The target is cytochrome C from Pseudomonadota, possibly a single domain of it: MMNQTGDSRISLGLGPEQKQHQLANMRSHLKAVQSIIGLISAEQFDEASKVAHNQLGLTPEMEQMCNMFTNDDFKSLGLAFHQSADDLGEVLKSKNLNHSLKALHTTMNYCISCHATFRQ

The starting design is a 72-residue minibinder: SILDELEKARSRFFENKDVLENGSPKELLKFYAKYLSELFELAGPEDDEDVIEERMEEANEPLSSLISILKQ

Predicted starting complex, target first:
């Protein structure tokens, strides 16, 4: 039986309360992506920009939360993810559909890559 | 099963050739928005970390196709 070798992801060592908080954040990321696409489809690009900045970007609250983790690689990936979401928020203001979808794709790839390496 | 419903949602998106071939950008975006709604409705609030990550991957894959279509 290969308990430790069956999951190559790096554990963040979170306690139960911290783990539940992180799972809630991950679910909110899905909701933010859904909201952004819905808003783009309604041509509400400025509202989509606000969702990107407020729900995915590097807000003071997200920066404080990222600074609570001790793994430097996870912190760096988390900051890169949140920064890419602020970049998406700025791209959305241009109202360019193709650029906006590419920026969203980049942000989603950061999320996928981070969680392929680390576990909560 | 949830896996069967997820496969049906994915098949509805990728195999709806009328929308993918003939749809305007707005129609394609609404189609994708509906796909995301179905995908995330199946991902309940009690889903574990691996399920949440899988839903993000399943959302991202059709997005790549959409970007390619809209470049034309």
């Amino acid at each position: 039986m290969m308990n430790q070798t069956g999951d190559s992801r790096i554990s963040l060592g979170l306690g139960p309360e911290q783990k539940q908080h992180q799972l809630a954040n991950m679910r909110s990321h899905l909701k933010a992506v859904q909201s952004i696409i819905g808003l783009i489809s309604a041509e509400q690009f400025d509202e989509a920009s606000k969702v990107a900045h407020n729900q995915l970007g590097l807000t003071p609250e997200m920066e404080q939360m990222c600074n609570m983790f001790t793994n430097d690689d996870f912190k760096s990936l988390g900051l890169a993810f949140h920064q890419s979401a602020d970049d998406l928020g700025e791209v959305l203001k241009s109202k360019n559909l193709n650029h906006s979808l590419k920026a969203l794709h980049t942000t989603m790839n950061y999320c996928i890559s981070c969680h392929a390496t680390f576990r909560q | 099963s949830i896996l069967d419903e997820l496969e049906k949602a994915r098949s509805r998106f990728f195999e709806n050739k009328d929308v993918l071939e003939n749809g305007s950008p707005k129609e394609l975006l609404k189609f994708y928005a509906k796909y995301l709604s179905e995908l995330f409705e199946l991902a309940g609030p009690e889903d574990d970390e691996d399920v949440i990550e899988e839903r993000m991957e399943e959302a991202n894959e059709p997005l790549s196709s959409l970007i390619s279509i809209l470049k034309q």

The site is a largely helical face of the target. Its nonpolar residues include Leu30, Ile37, Leu101, Met108 and Ile112, with polar and charged ones such as Arg27, Lys102, His105 and His115 alongside. The binder meets it with helices 3 and 4 and the loop between them. All structures and binding changes here come from a computer's assessment of predicted interfaces, and none is measured.

Problem: Each variant is built on the best design so far and compared with it. What does Glu53→Tyr do in binder helix 4?

Solution: Predicted binding is essentially unchanged, so Glu53 stays. Glutamate rests against target His115, and tyrosine also reaches Ile112 and Ala116. More contact need not mean a better design.

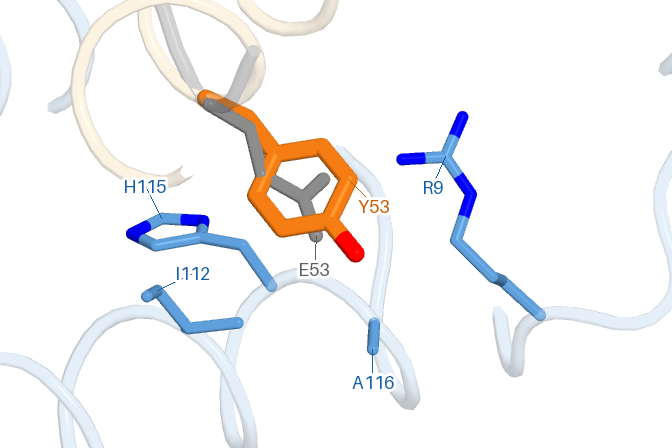
Glu53→Tyr, with the old side chain gray, the new one orange, and target Arg9, Ile112, His115 and Ala116 blue. Each close-up shows one of several predicted models, with close polar atoms joined by dashes; the text follows the consensus of the predictions, so the two can differ.

Problem: How does Lys26→Arg, in binder helix 3, fare?

Solution: It comes out level in the prediction and is set aside. Lysine only grazes target Glu43, whereas arginine forms a salt bridge with it. Competition from water may leave that pairing little net value.

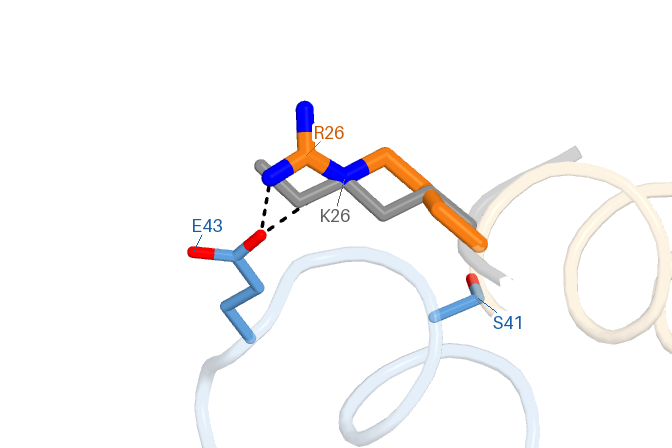
Lys26→Arg beside target Ser41 and Glu43.

Problem: What follows from Asn60→Tyr in helix 4?

Solution: Predicted affinity rises, and the mutation is carried forward. Asparagine lies against target Met108 and Ile112 and hydrogen-bonds to Asn109. Tyrosine keeps these contacts, adds packing against His105 and Asn109, and hydrogen-bonds to His105. A broad ring with a polar tip seems to suit this mixed surface.

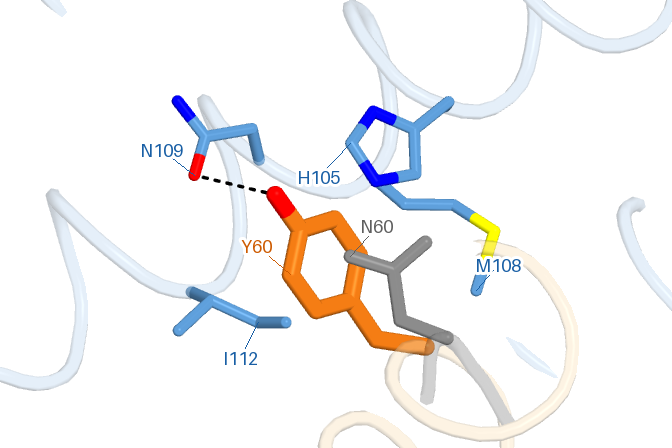
Asn60→Tyr among target His105, Met108, Asn109 and Ile112.

Problem: One turn back along the helix, what about Met56→Glu?

Solution: The variant is predicted to bind far worse and is dropped. Methionine nestles among target His29, Leu30, Met108, Cys111 and Ile112. Glutamate meets only Met26 and Leu30, and the binder shifts position, probably because burying a charge in this mostly nonpolar patch is costly.

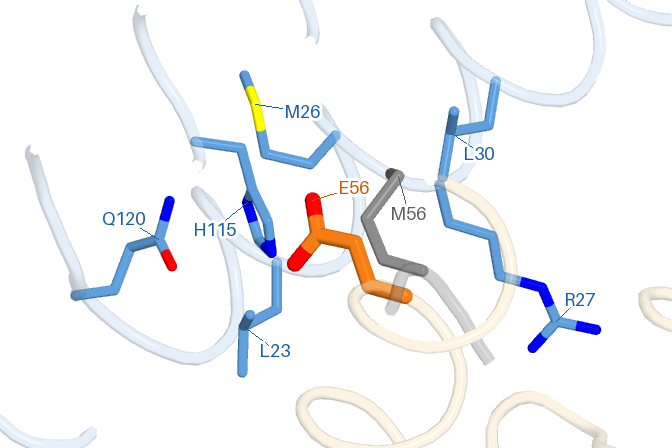
Met56→Glu near target Met26, Arg27 and Leu30, with the old binder superimposed on the new pose.

Problem: Does Ile52→Val, in helix 4, make a difference?

Solution: Predicted affinity holds about steady, and Ile52 remains. The shorter valine gives up target Leu23 but still touches Met26 and Arg27, suggesting that the extra carbon contributes little.

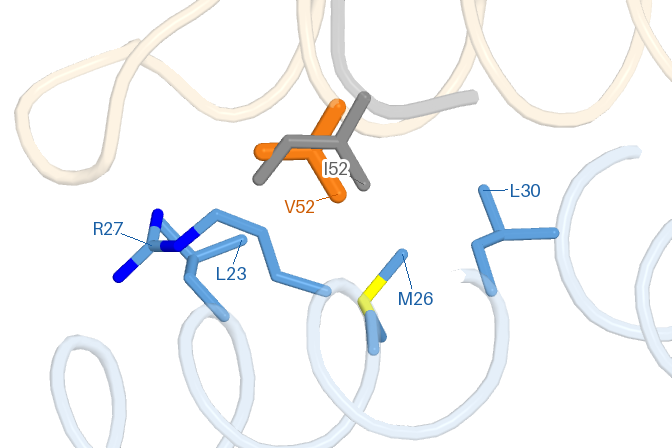
Ile52→Val with target Leu23, Met26, Arg27 and Leu30.

Problem: What happens with Leu29→Lys/Glu53→Gln, in helices 3 and 4?

Solution: The pair comes out far behind in the prediction and is discarded. Binder Leu29 had contacted target Ser41, Leu97 and Leu101, and binder Glu53 had contacted target His115. The variant cannot be placed reliably, so its contacts are unknown. A charge beside those leucines is a plausible cause, but neither mutation is tested alone.

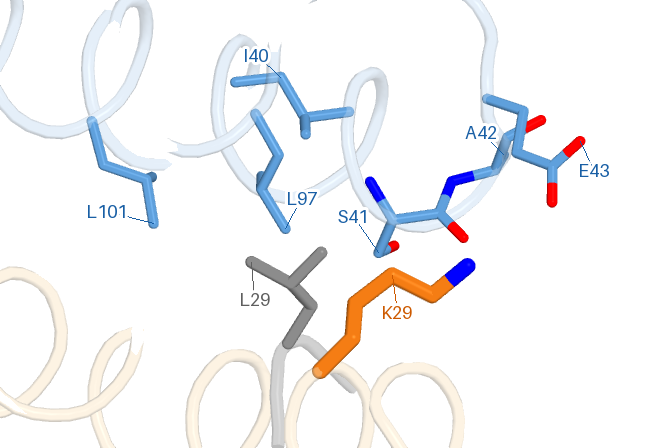
Leu29→Lys near target Ser41, Leu97 and Leu101, with the variant superimposed on the earlier design's pose.

Problem: And Asp50→Leu/Leu70→Phe, at opposite ends of helix 4?

Solution: Predicted binding is reduced, so neither is kept. Binder position 50 trades a salt bridge with target Arg9 for a glancing touch on Met2. Phenylalanine settles against target Leu97 and Leu101, which the old leucine only brushed. The lost bridge may outweigh the added packing, though the two effects cannot be separated.

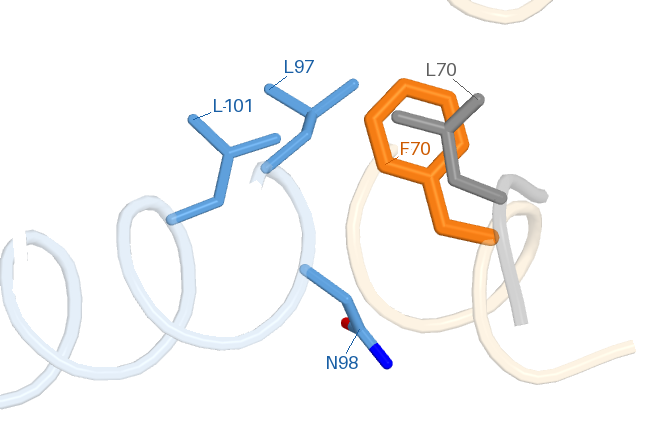
Leu70→Phe beside target Leu97, Asn98 and Leu101.

Problem: What does Glu49→Ser do, early in helix 4?

Solution: Predicted affinity falls sharply, and Glu49 stays. Glutamate lies against target Leu23, Arg119 and Gln120 and hydrogen-bonds to the Gln120 backbone. Serine scarcely reaches the target and appears too short to do this job.

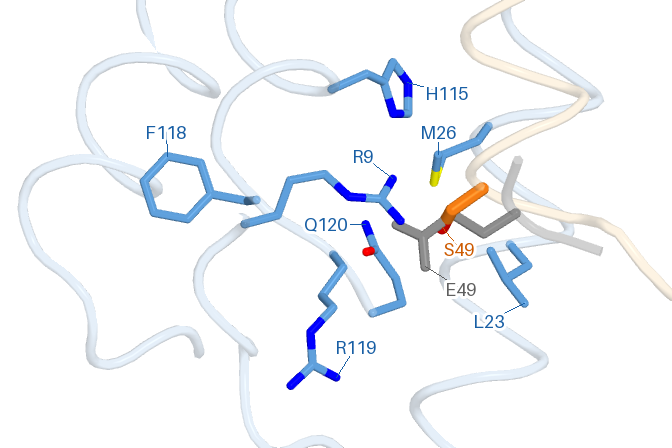
Glu49→Ser with target Arg9, Leu23, Arg119 and Gln120.

Problem: Back at binder position 60, how does Tyr60→Val compare?

Solution: It is predicted to bind worse, so tyrosine is retained. Valine still covers target Met108 and Ile112 but loses the packing and hydrogen bonds with His105 and Asn109. It apparently serves only the nonpolar half of the patch.

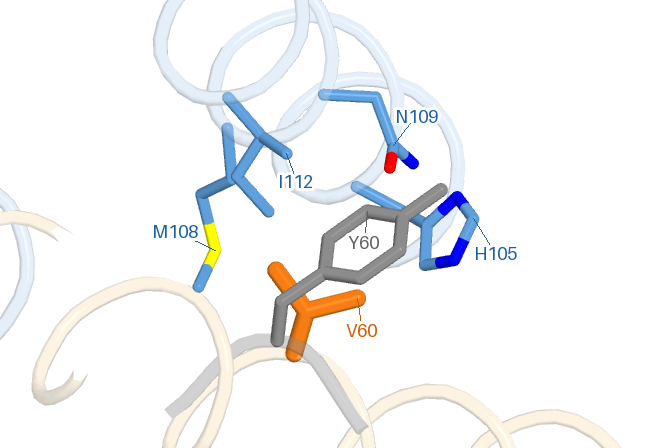
Tyr60→Val facing target His105, Met108, Asn109 and Ile112.

Problem: What comes of Lys71→Asp, near the end of helix 4?

Solution: Predicted binding is improved, making this the best design so far. Lysine makes only faint contact with target Asn98 and Lys102. Aspartate hydrogen-bonds to the first and forms a salt bridge with the second. Offering a negative charge to a positive neighbor likely explains the gain.

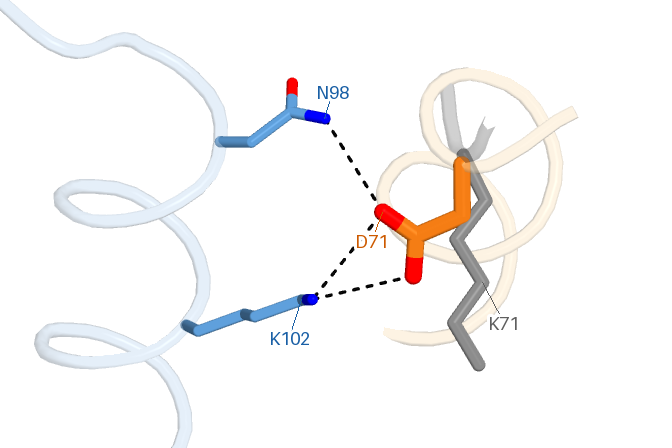
Lys71→Asp beside target Asn98 and Lys102.

Problem: How does the binder respond to Tyr60→Lys?

Solution: Predicted binding is greatly reduced, and tyrosine again stays. Lysine touches the same target residues and keeps the hydrogen bond to Asn109, but loses the one to His105. Valine lost that bond too, with a milder penalty, so placing a charge near target Met108 and Ile112 may carry a further cost.

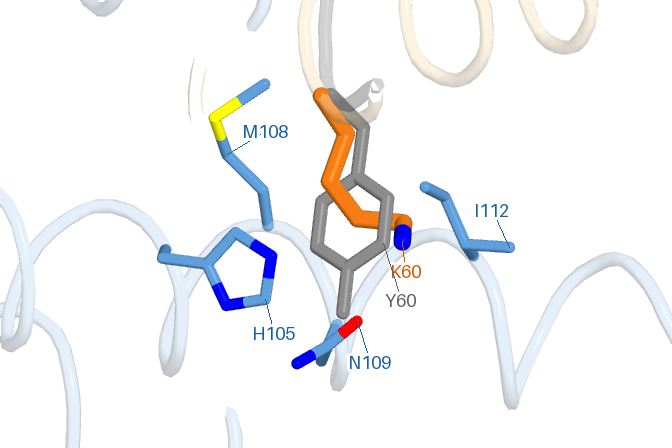
Tyr60→Lys among target His105, Met108, Asn109 and Ile112.

Problem: What is the effect of the charge reversal Glu53→Arg?

Solution: The prediction is about even, and the mutation is not adopted. Glutamate by now forms a salt bridge with target Arg9; arginine puts a like charge there, while still resting on His115. The contacts do not explain why this is tolerated.

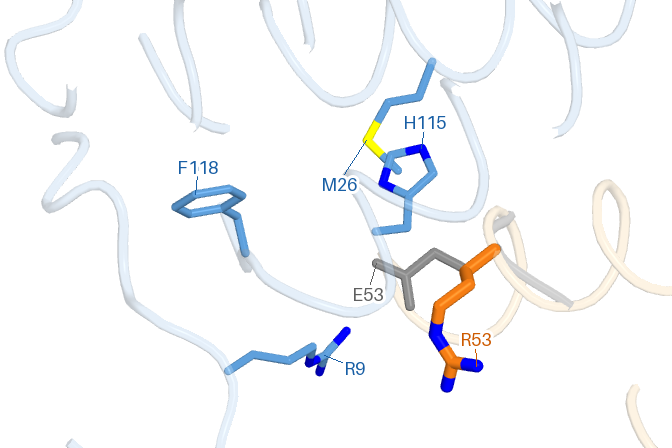
Glu53→Arg with target Arg9, Met26, His115 and Phe118.

Problem: Returning to binder position 49, what about Glu49→Leu?

Solution: This variant comes out far behind in the prediction and is dropped. Leucine packs against target Leu23, Met26, His115 and Gln120 but, like serine, lacks the Arg119 contact and the hydrogen bond to the Gln120 backbone. Together, the two variants suggest that this position needs both reach and a polar tip.

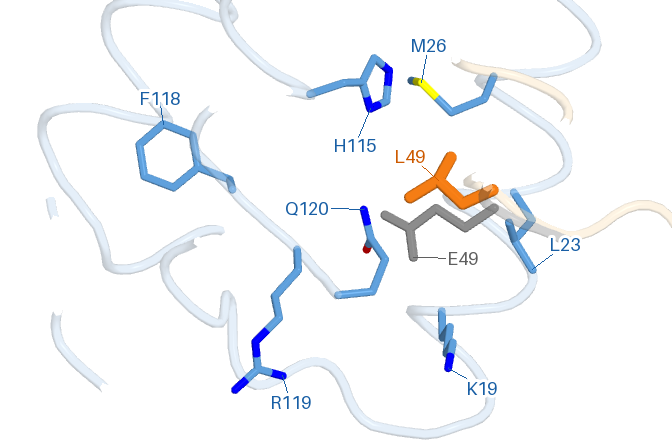
Glu49→Leu near target Leu23, Met26, His115, Arg119 and Gln120.

Problem: How does Leu29→Val/Ala59→Val, in helices 3 and 4, turn out?

Solution: It comes out ahead in the prediction, and both mutations are kept. Binder Val29 retains target Ser41 and Leu97 while releasing Ile37 and Ile40. Binder Val59 presses on target Met108, which alanine hardly reached. Elsewhere, binder Lys30 gains a hydrogen bond to the target Ser41 backbone, and binder Asp50 loses its salt bridge. Redistributing bulk may seat the helices better, but neither mutation can be credited alone.

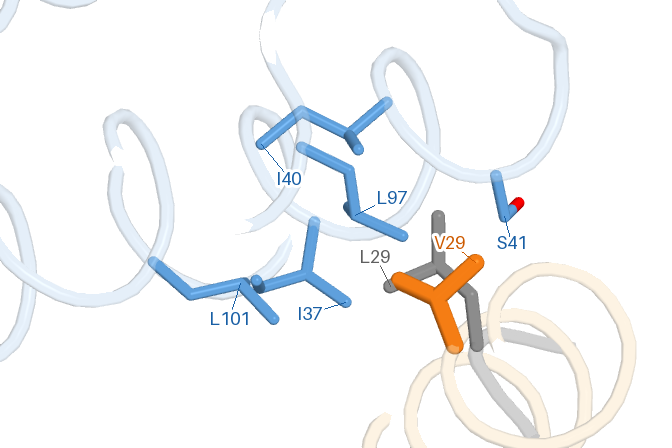
Leu29→Val among target Ile37, Ile40, Ser41, Leu97 and Leu101.

Problem: What results from Tyr32→His/Leu70→Gly, again one in each helix?

Solution: Predicted affinity falls steeply, and the pair is discarded. Tyrosine lay against target Ile37, whereas histidine finds no stable contact. Glycine replaces light touches on target Asn98 and Leu101 with a hydrogen bond from its backbone to Asn98. Lost ring packing, glycine's tendency to loosen helices, or both could be responsible.

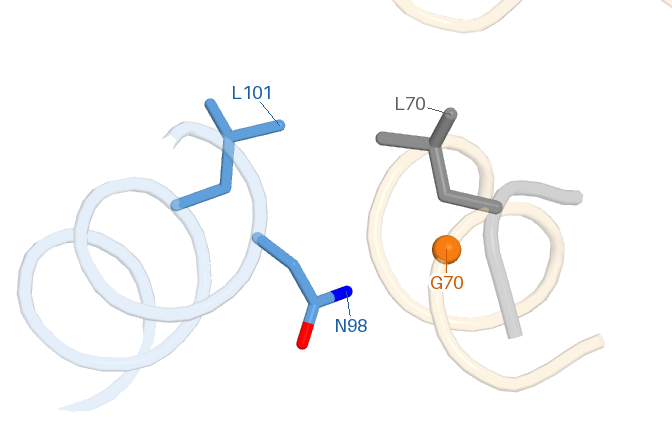
Leu70→Gly beside target Asn98 and Leu101.

Problem: Where does Lys30→Leu, in helix 3, leave the design?

Solution: It is predicted to bind worse, so Lys30 remains. Leucine contacts target Ser41, Glu43 and Leu97 but cannot donate lysine's hydrogen bond to the Ser41 backbone. Binder Tyr32 and Ala33 also lose contact with target Ile37. The new packing seems not to repay these losses.

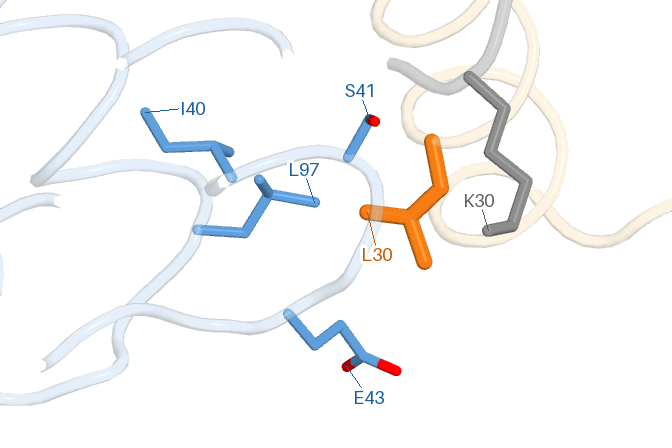
Lys30→Leu with target Ile40, Ser41, Glu43 and Leu97.

Problem: What does Tyr32→Gln do in the same helix?

Solution: Predicted binding is much reduced, and Tyr32 stays. Glutamine still touches target Ile37, but binder Arg55 loses target Leu30, and binder Met56 loses target Cys111 and Ile112. The large ring may both cover Ile37 and support the wider fit, which would also agree with the histidine variant.

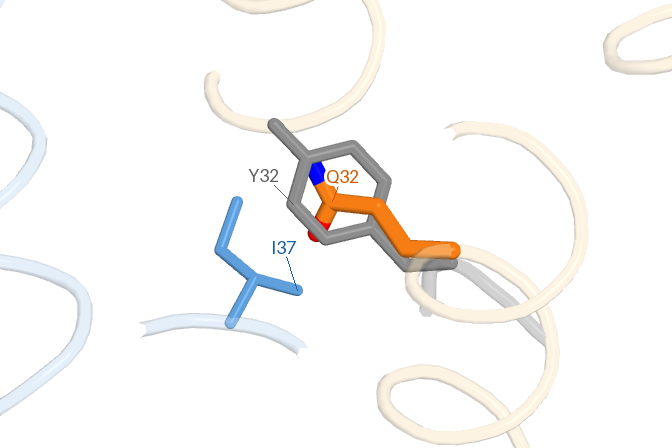
Tyr32→Gln against target Ile37.

The best design overall carries Leu29→Val/Ala59→Val/Asn60→Tyr/Lys71→Asp. Its interface is modelled with confidence, and it is predicted to bind far better than the start. Its sequence is: SILDELEKARSRFFENKDVLENGSPKELVKFYAKYLSELFELAGPEDDEDVIEERMEEVYEPLSSLISILDQ

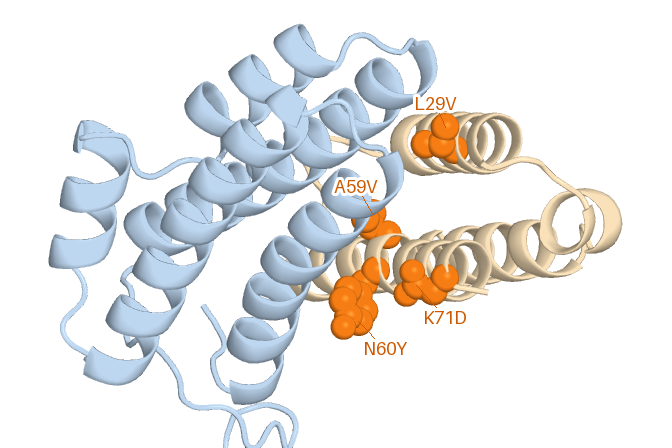
The whole final complex, with the target pale blue, the binder pale orange and the side chains that differ from the start as orange spheres.

Against this target, the predictions favor an uncharged, largely nonpolar center: binder Met56 against target Leu30, Cys111 and Ile112, and binder Tyr32 against target Ile37. At binder position 60 they prefer tyrosine, which covers target Met108 and Ile112 while hydrogen-bonding to His105. Valines at binder positions 29 and 59 are favored as a pair.

Around that center, they favor specific polar partners: binder Glu49 for the target Gln120 backbone, binder Lys30 for the target Ser41 backbone, and binder Asp71 for target Lys102. Binder positions 26, 52 and 53 tolerate the single mutations tried. The predictions argue against charge at 56 or 60, and possibly 29, against giving up either tyrosine, and against exchanging the hydrogen bonds to the target backbone for nonpolar contact.